# Shaping a Minibinder Against dUTPase

A phenylalanine on a loop marks this site on deoxyuridine 5'-triphosphate nucleotidohydrolase (dUTPase), the enzyme that hydrolyzes dUTP to dUMP. Two helices of an 82-residue minibinder meet over its ring. All structures and binding effects described here are computed predictions, and none is an experimental measurement.

Target sequence: MGSNIPSLQVKKLVDTARAPTRGSAFAAGYDIYSAKETVIPAKGKALVDTGIAIAVPEGTYGRVAPRSGLASKHFIDTGAGVIDADYRGEVKVLLFNFSDVDFTINEGDRIAQLVLERIYTPEVEVVEELAESVRGAGGFGSTGN

Starting binder: SVEIYIEAVNFTIENANRRQQKEFFERNLGYLIALPKEDEANDYRYEILKNIKEKHGKDMRDFYLRIARRYLKKKGLEYKER

Structure prediction before any mutation:
């Protein structure tokens, strides 16, 4: 696979940690694994340790997304998570359990996905006027921005 | 109680973009169908909408409600508030 961006760097913080892996050619991102057994209480939540720290490539941020099987089969989900490029703490995943049954995450289970998304973060320049474009302000009737 | 679901909804609204919010809402509406009694389910549906409106505003409440109604209609159900 060609590389348009630097590698995703991963540091394992504990012996039970596993590096993120892509599950298939169609995976939206990398599987993230639990570093230890964690019980998510019925109708509760738990912060699950991954045992890894990451450095996402410059020009990207990491987004924690749900793993499809947990939500559809067990009513376990995460709503979101963002890992900025300068974050070096352990990646942890907040999981909610909507069921009436305690759910056990085993060491080495896949608990979420990490999705890397490209961003541009130029300096903000405050100007008095905006340069005209092909659309100019005329496209304003296109529902405004 | 529906408290943990409301907490997850609030977390998602606060930390995810609109696409992720829509996906989360769609993915988890089946939980509301699985509640043991229809009267209880209606009370929870009301509390969810009230929480979203009070904490996140009317536009977000309308967004959630639109998604929930579409999902429930596919199942032959209505999103009744009480």

That phenylalanine is target F98, which forms a hydrophobic patch with F96 and L94 on the adjoining strand. Binder helix 1 covers the patch with I4, Y5, A8 and F11. Helix 2 reaches it with F24, N28 and Y31, and also meets the target's charged D77 and R63.

Each trial modifies the parent sequence, meaning the best design so far, and is judged against it. All substitutions are in the binder.

## The rim around target K43 and A80

Trial 1 combines A16->W with Y31->E, and the variant ranks far lower. In the parent sequence, A16 sits in a loop against target A80, while Y31 hydrogen bonds to target K43 and rests on F98. The variant cannot be placed reliably on the target, so its contacts are unknown. Tryptophan may crowd the loop, and glutamate may suit F98 poorly, but the two effects cannot be separated.

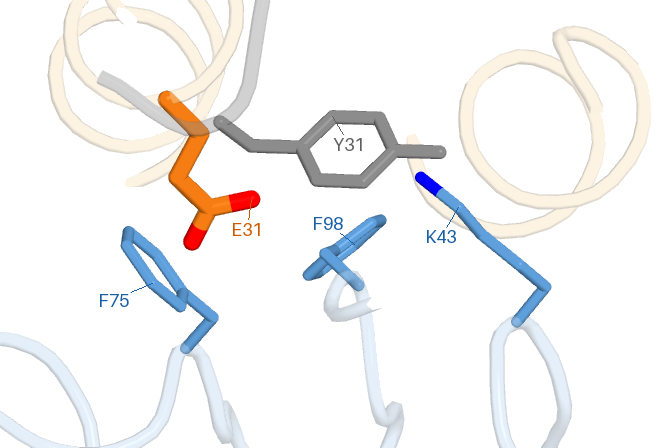
Y31->E is shown with the old side chain in gray, the new one in orange, and target K43, F75 and F98 in blue. In every panel, a dashed line is a polar contact in that particular model; a bond that most other predictions lack is treated as absent in the text.

Trial 2 makes the single substitution I4->A, which is predicted to weaken binding. The isoleucine lies against target K43, G44 and F96, whereas the alanine variant has no dependable binding geometry. A methyl group probably cannot reach across the same surface, suggesting that nonpolar bulk helps seat the start of helix 1.

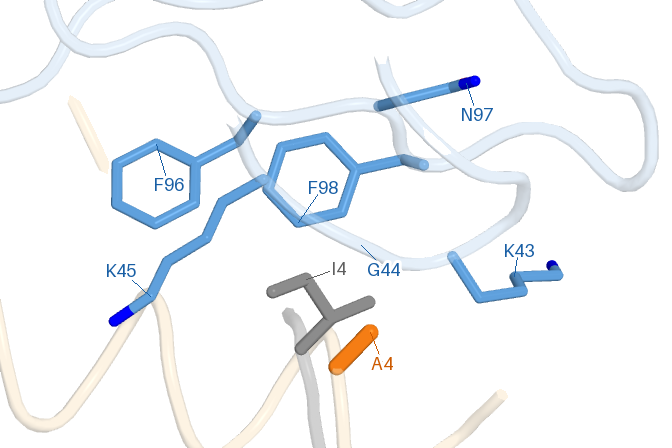
I4->A is shown beside target K43, G44, K45, F96 and F98.

Trial 3 pairs I4->V with R27->E and gives a much poorer predicted binder, whose position on the target is uncertain. Valine keeps the branching of I4 but offers target F96 one carbon fewer. On helix 2, R27 touches target P66 and forms a salt bridge with D77. Glutamate would turn that attraction into repulsion, a plausible cause, although valine may contribute.

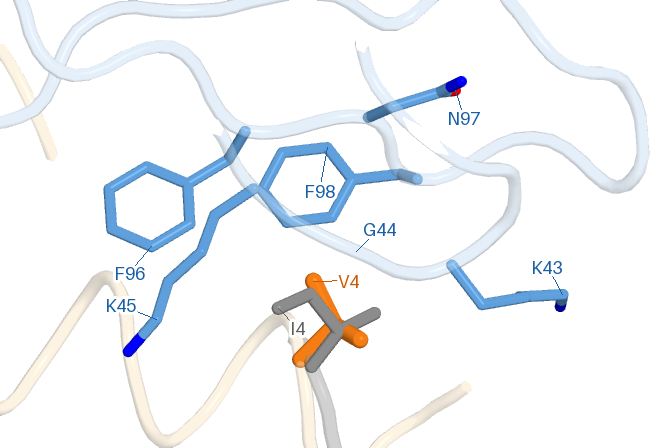
I4->V appears with target K43, G44, F96 and their neighbors.

In trial 4, I4->H and Q20->E together are far inferior by the score. Histidine puts a polar ring where isoleucine meets target F96. Q20, on helix 2, lies against target R63, so glutamate might seem a natural salt bridge partner. No trustworthy complex emerges to support that idea, and any benefit is hidden by the overall loss.

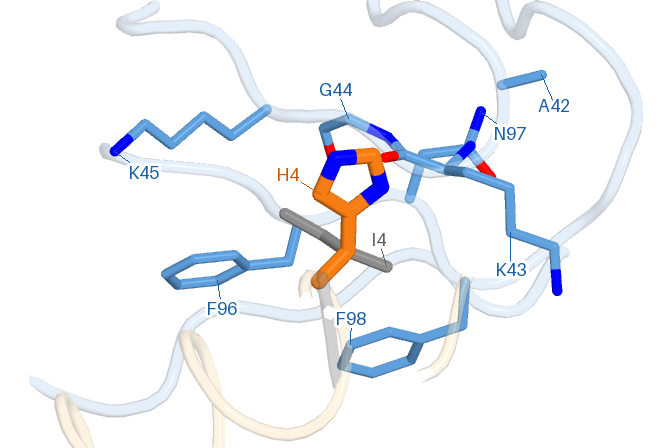
I4->H is overlaid on the parent's pose near target K43, G44, F96 and F98.

## The patch around target F96 and F98

Trial 5 introduces A8->N and F11->M, and is predicted to diminish binding greatly. A8 fits against target F96 and F98, while F11 spans G79, A80, L94 and F96. The new contacts are unresolved. Asparagine may bury an amide without hydrogen bond partners, and flexible methionine may cover the patch less well than a flat ring.

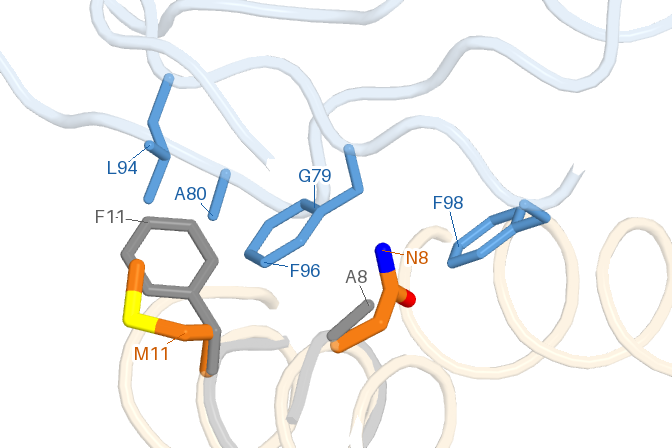
F11->M and A8->N are superimposed on the parent's pose with target G79, A80, L94, F96 and F98.

Trial 6, with I4->L and F24->D, ranks much lower. F24 normally extends from helix 2 over target D77, G79 and F98. Aspartate would remove that aromatic cover and bring a negative charge close to D77. This looks more disruptive than exchanging isoleucine for its isomer beside target F96, but neither substitution is isolated, and the variant has no reliable bound structure.

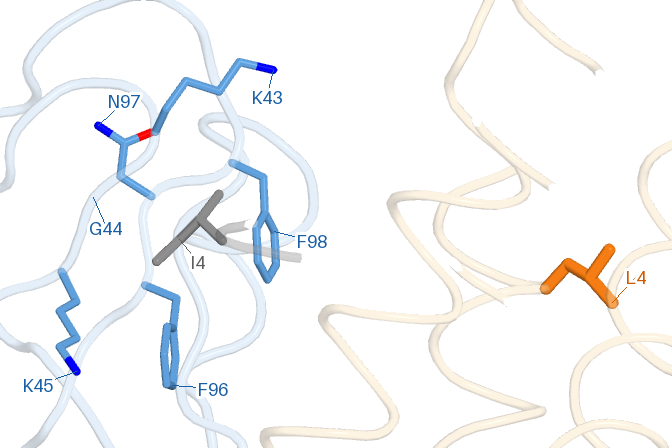
I4->L is laid onto the parent's pose beside target K43, G44, F96 and F98.

Trial 7 tests A8->L with F24->H, a combination predicted to weaken binding sharply. Both original residues touch target F98, approaching it from different helices, and the variant's docking is uncertain. Leucine is hydrophobic but may be too large for the space alanine occupies. Histidine retains a ring, though a smaller and more polar one.

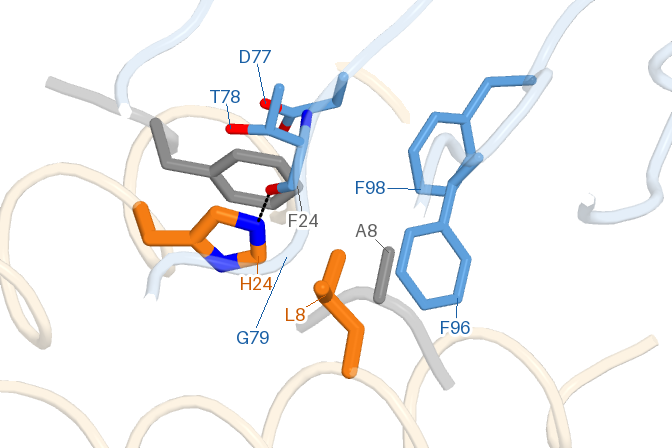
A8->L and F24->H are shown among target D77, T78, G79, F96 and F98.

With F11->N and Y31->A, trial 8 yields a far poorer predicted binder. The substitutions remove the helix 1 ring that covers target L94 and F96 and the helix 2 ring that meets K43 and F98. Losing so much packing surface could explain why no convincing bound arrangement remains.

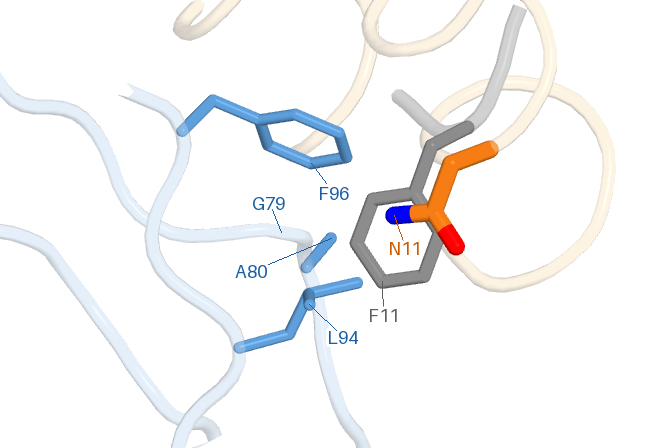
F11->N is shown facing target G79, A80, L94 and F96.

Trial 9 combines A8->P with N28->H and is markedly inferior by the score. Proline lacks a backbone amide hydrogen and may distort helix 1 where it meets target F96 and F98. Histidine may fail to reproduce the hydrogen bond from N28 to target D77, or its fit against F98. The modelled complex is too uncertain to distinguish these possibilities, and the starting binder remains the parent sequence.

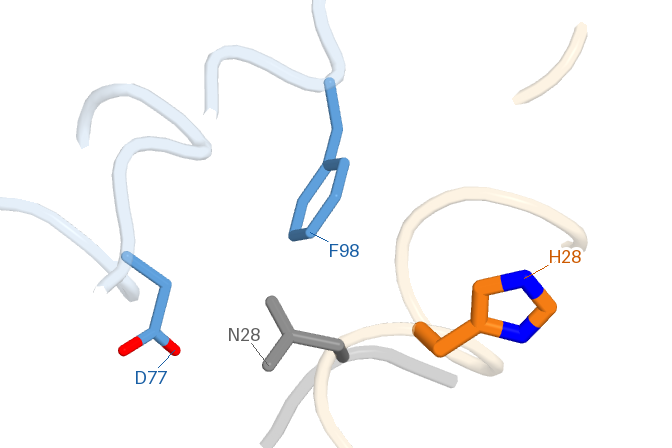
N28->H is placed on the parent's pose next to target D77 and F98.

## From target R63 across to the aromatic patch

Trial 10 makes R19->H alone, and the variant ranks far higher. Early in helix 2, R19 forms a salt bridge with target E117 but also lies near the positive charge of target R63. The shorter, mostly neutral histidine makes no persistent contact with the target. Relief of repulsion thus appears to outweigh the lost salt bridge.

Contacts also shift farther along the helix. Binder R27 and Y31 now pack against target D77, and Y31 hydrogen bonds to it, while N28 loses its bond to D77 and most of its contact with F98. This rearrangement may contribute as well. H19 is carried forward in the new parent sequence.

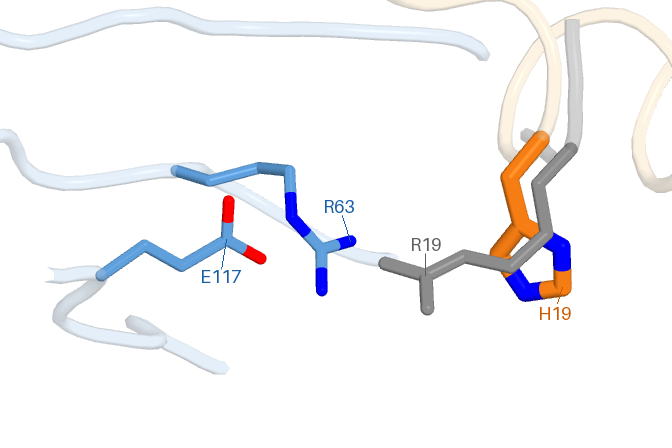
R19->H is shown with target R63 and E117.

Trial 11 adds F11->Y and N28->L, which together are predicted to strengthen binding. Y11 keeps the ring contacts with target L94 and F96 but gives up A80. Where N28 only grazes target F98, L28 packs against it, and elsewhere binder R27 loses its packing against D77. Since N28 has already lost its hydrogen bond, a nonpolar replacement plausibly gains hydrophobic contact at little cost. Neither substitution can be credited alone, and both enter the parent sequence.

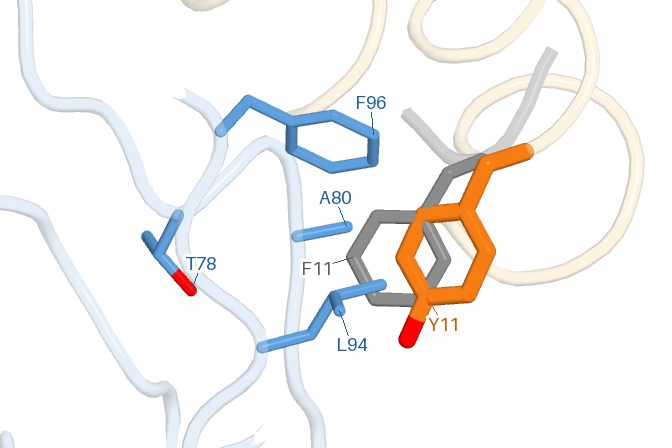
F11->Y appears beside target T78, A80, L94 and F96.

In trial 12, A8->R and E23->R produce a much poorer predicted binder. In the parent sequence, E23 on helix 2 forms a salt bridge with target R63, so arginine would again set like charges together. At position 8, a long charged chain replaces a methyl group against target F96 and F98. Either could account for the lack of a well-defined complex.

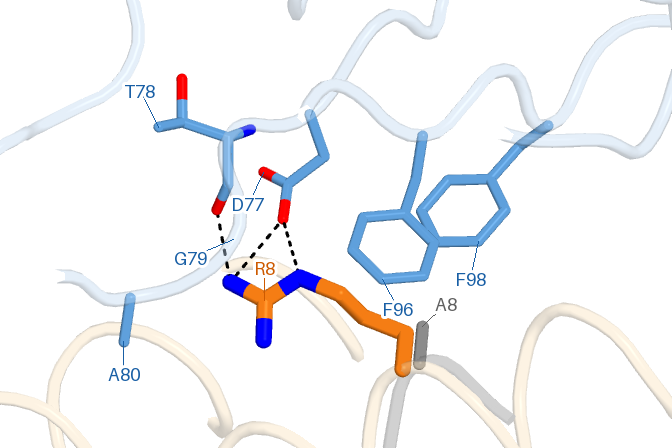
A8->R is shown with target D77, G79, F96, F98 and nearby residues.

## The flanks near target F75 and K45

Trial 13 tests A34->E and ranks about level with the parent sequence. Near the end of helix 2, both alanine and glutamate touch target F75. The methylene groups of glutamate may preserve that contact while its charge points toward solvent. The substitution is not retained.

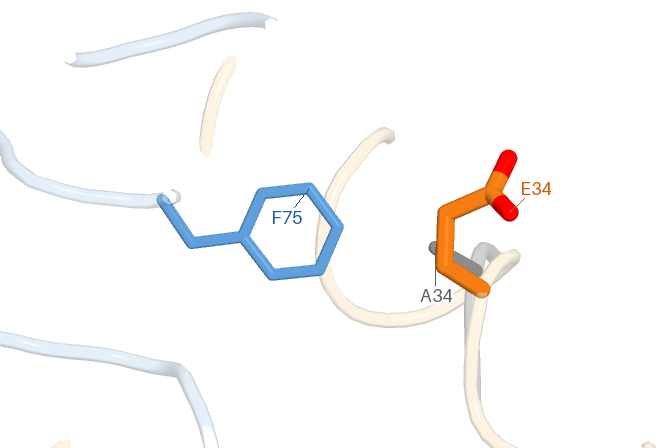
A34->E is shown next to target F75.

Trial 14 joins I4->E to E23->D and is predicted to diminish binding substantially. I4 now touches target F98 as well as K43, G44 and F96, and those aromatic rings are unlikely to welcome a carboxylate. Aspartate preserves the charge of E23 but may be too short to reach target R63. Without a reliable placement of the variant, both explanations remain inferences.

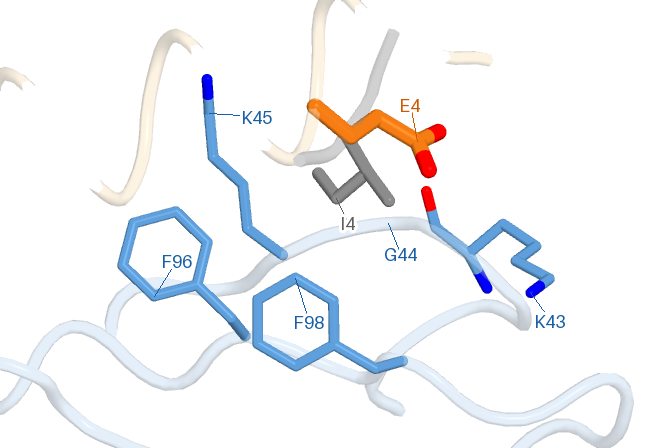
I4->E appears among target K43, G44, K45, F96 and F98.

Trial 15, carrying E7->K and F24->Y, ranks far lower. E7 on helix 1 lies against target K45 and forms a salt bridge with it, which lysine would replace with repulsion. Tyrosine adds a hydroxyl that may not fit where F24 meets target D77, G79 and F98. The new contacts cannot be established, nor can the loss be assigned to either substitution.

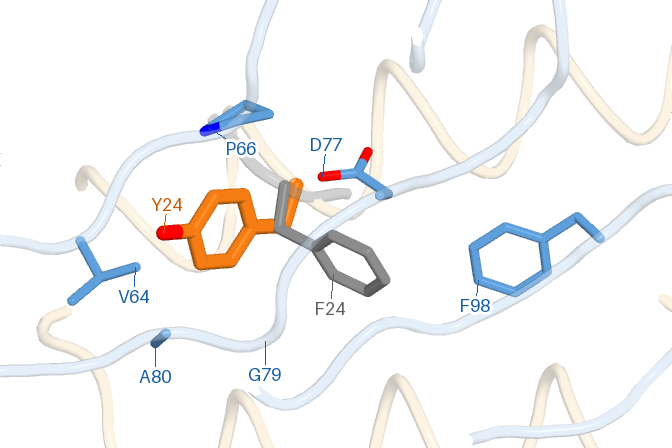
F24->Y is shown with target P66, D77, G79, F98 and their neighbors.

Trial 16 combines P36->L with D59->E and is predicted to boost binding. Position 36 is in the loop after helix 2 and position 59 is in helix 4, and neither holds a lasting contact with the target before or after. However, binder Y31 gains contact with target A71, and L35 settles against F75 and F98. Removing proline may let the end of helix 2 lie closer, although the contacts do not reveal which substitution is responsible. Both are kept.

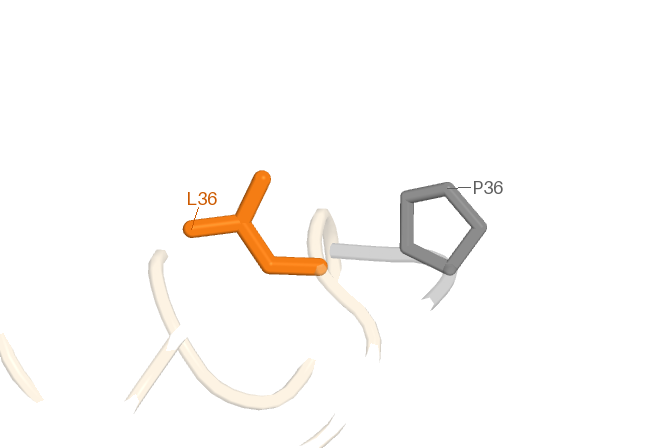
P36->L is shown with no target residue near enough to be drawn.

## The interface as a whole

The best design carries R19->H, F11->Y, N28->L, P36->L and D59->E. It is a far better predicted binder than the starting sequence, and its interface is modelled with confidence.

Final binder: SVEIYIEAVNYTIENANRHQQKEFFERLLGYLIALLKEDEANDYRYEILKNIKEKHGKEMRDFYLRIARRYLKKKGLEYKER

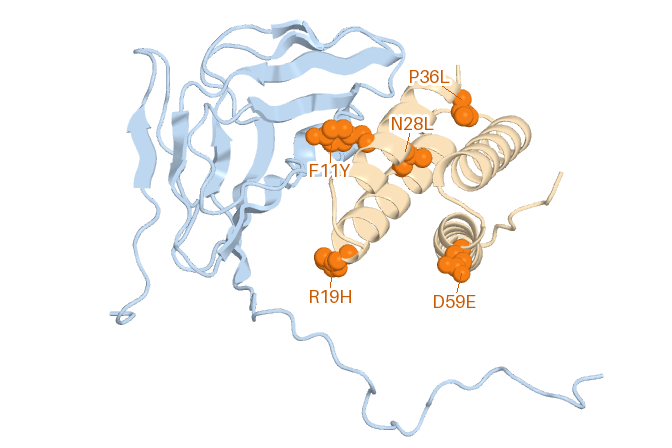
The final complex shows the target in pale blue and the binder in pale orange, with side chains that differ from the start as orange spheres.

The predictions favor a close, largely nonpolar fit over target F96 and F98. On helix 1, this means isoleucine at position 4, a small alanine at 8, and an aromatic ring at 11 that also reaches target L94. On helix 2, F24, L28, Y31 and L35 gather around target F98, with the last two extending the interface to F75. Much of this evidence comes from paired substitutions, so the overall pattern is firmer than any single preference.

Around that core, the favored design matches charges, pairing binder E7 with target K45 and binder R27 with target D77. At position 19, a mostly neutral histidine is preferred to arginine, even at the cost of a salt bridge, while position 34 accepts either alanine or glutamate. The predictions argue against trimming position 4 to alanine, putting bulk or proline at 8, replacing the interface rings with small or charged groups, and facing target K45, R63 or D77 with a like charge.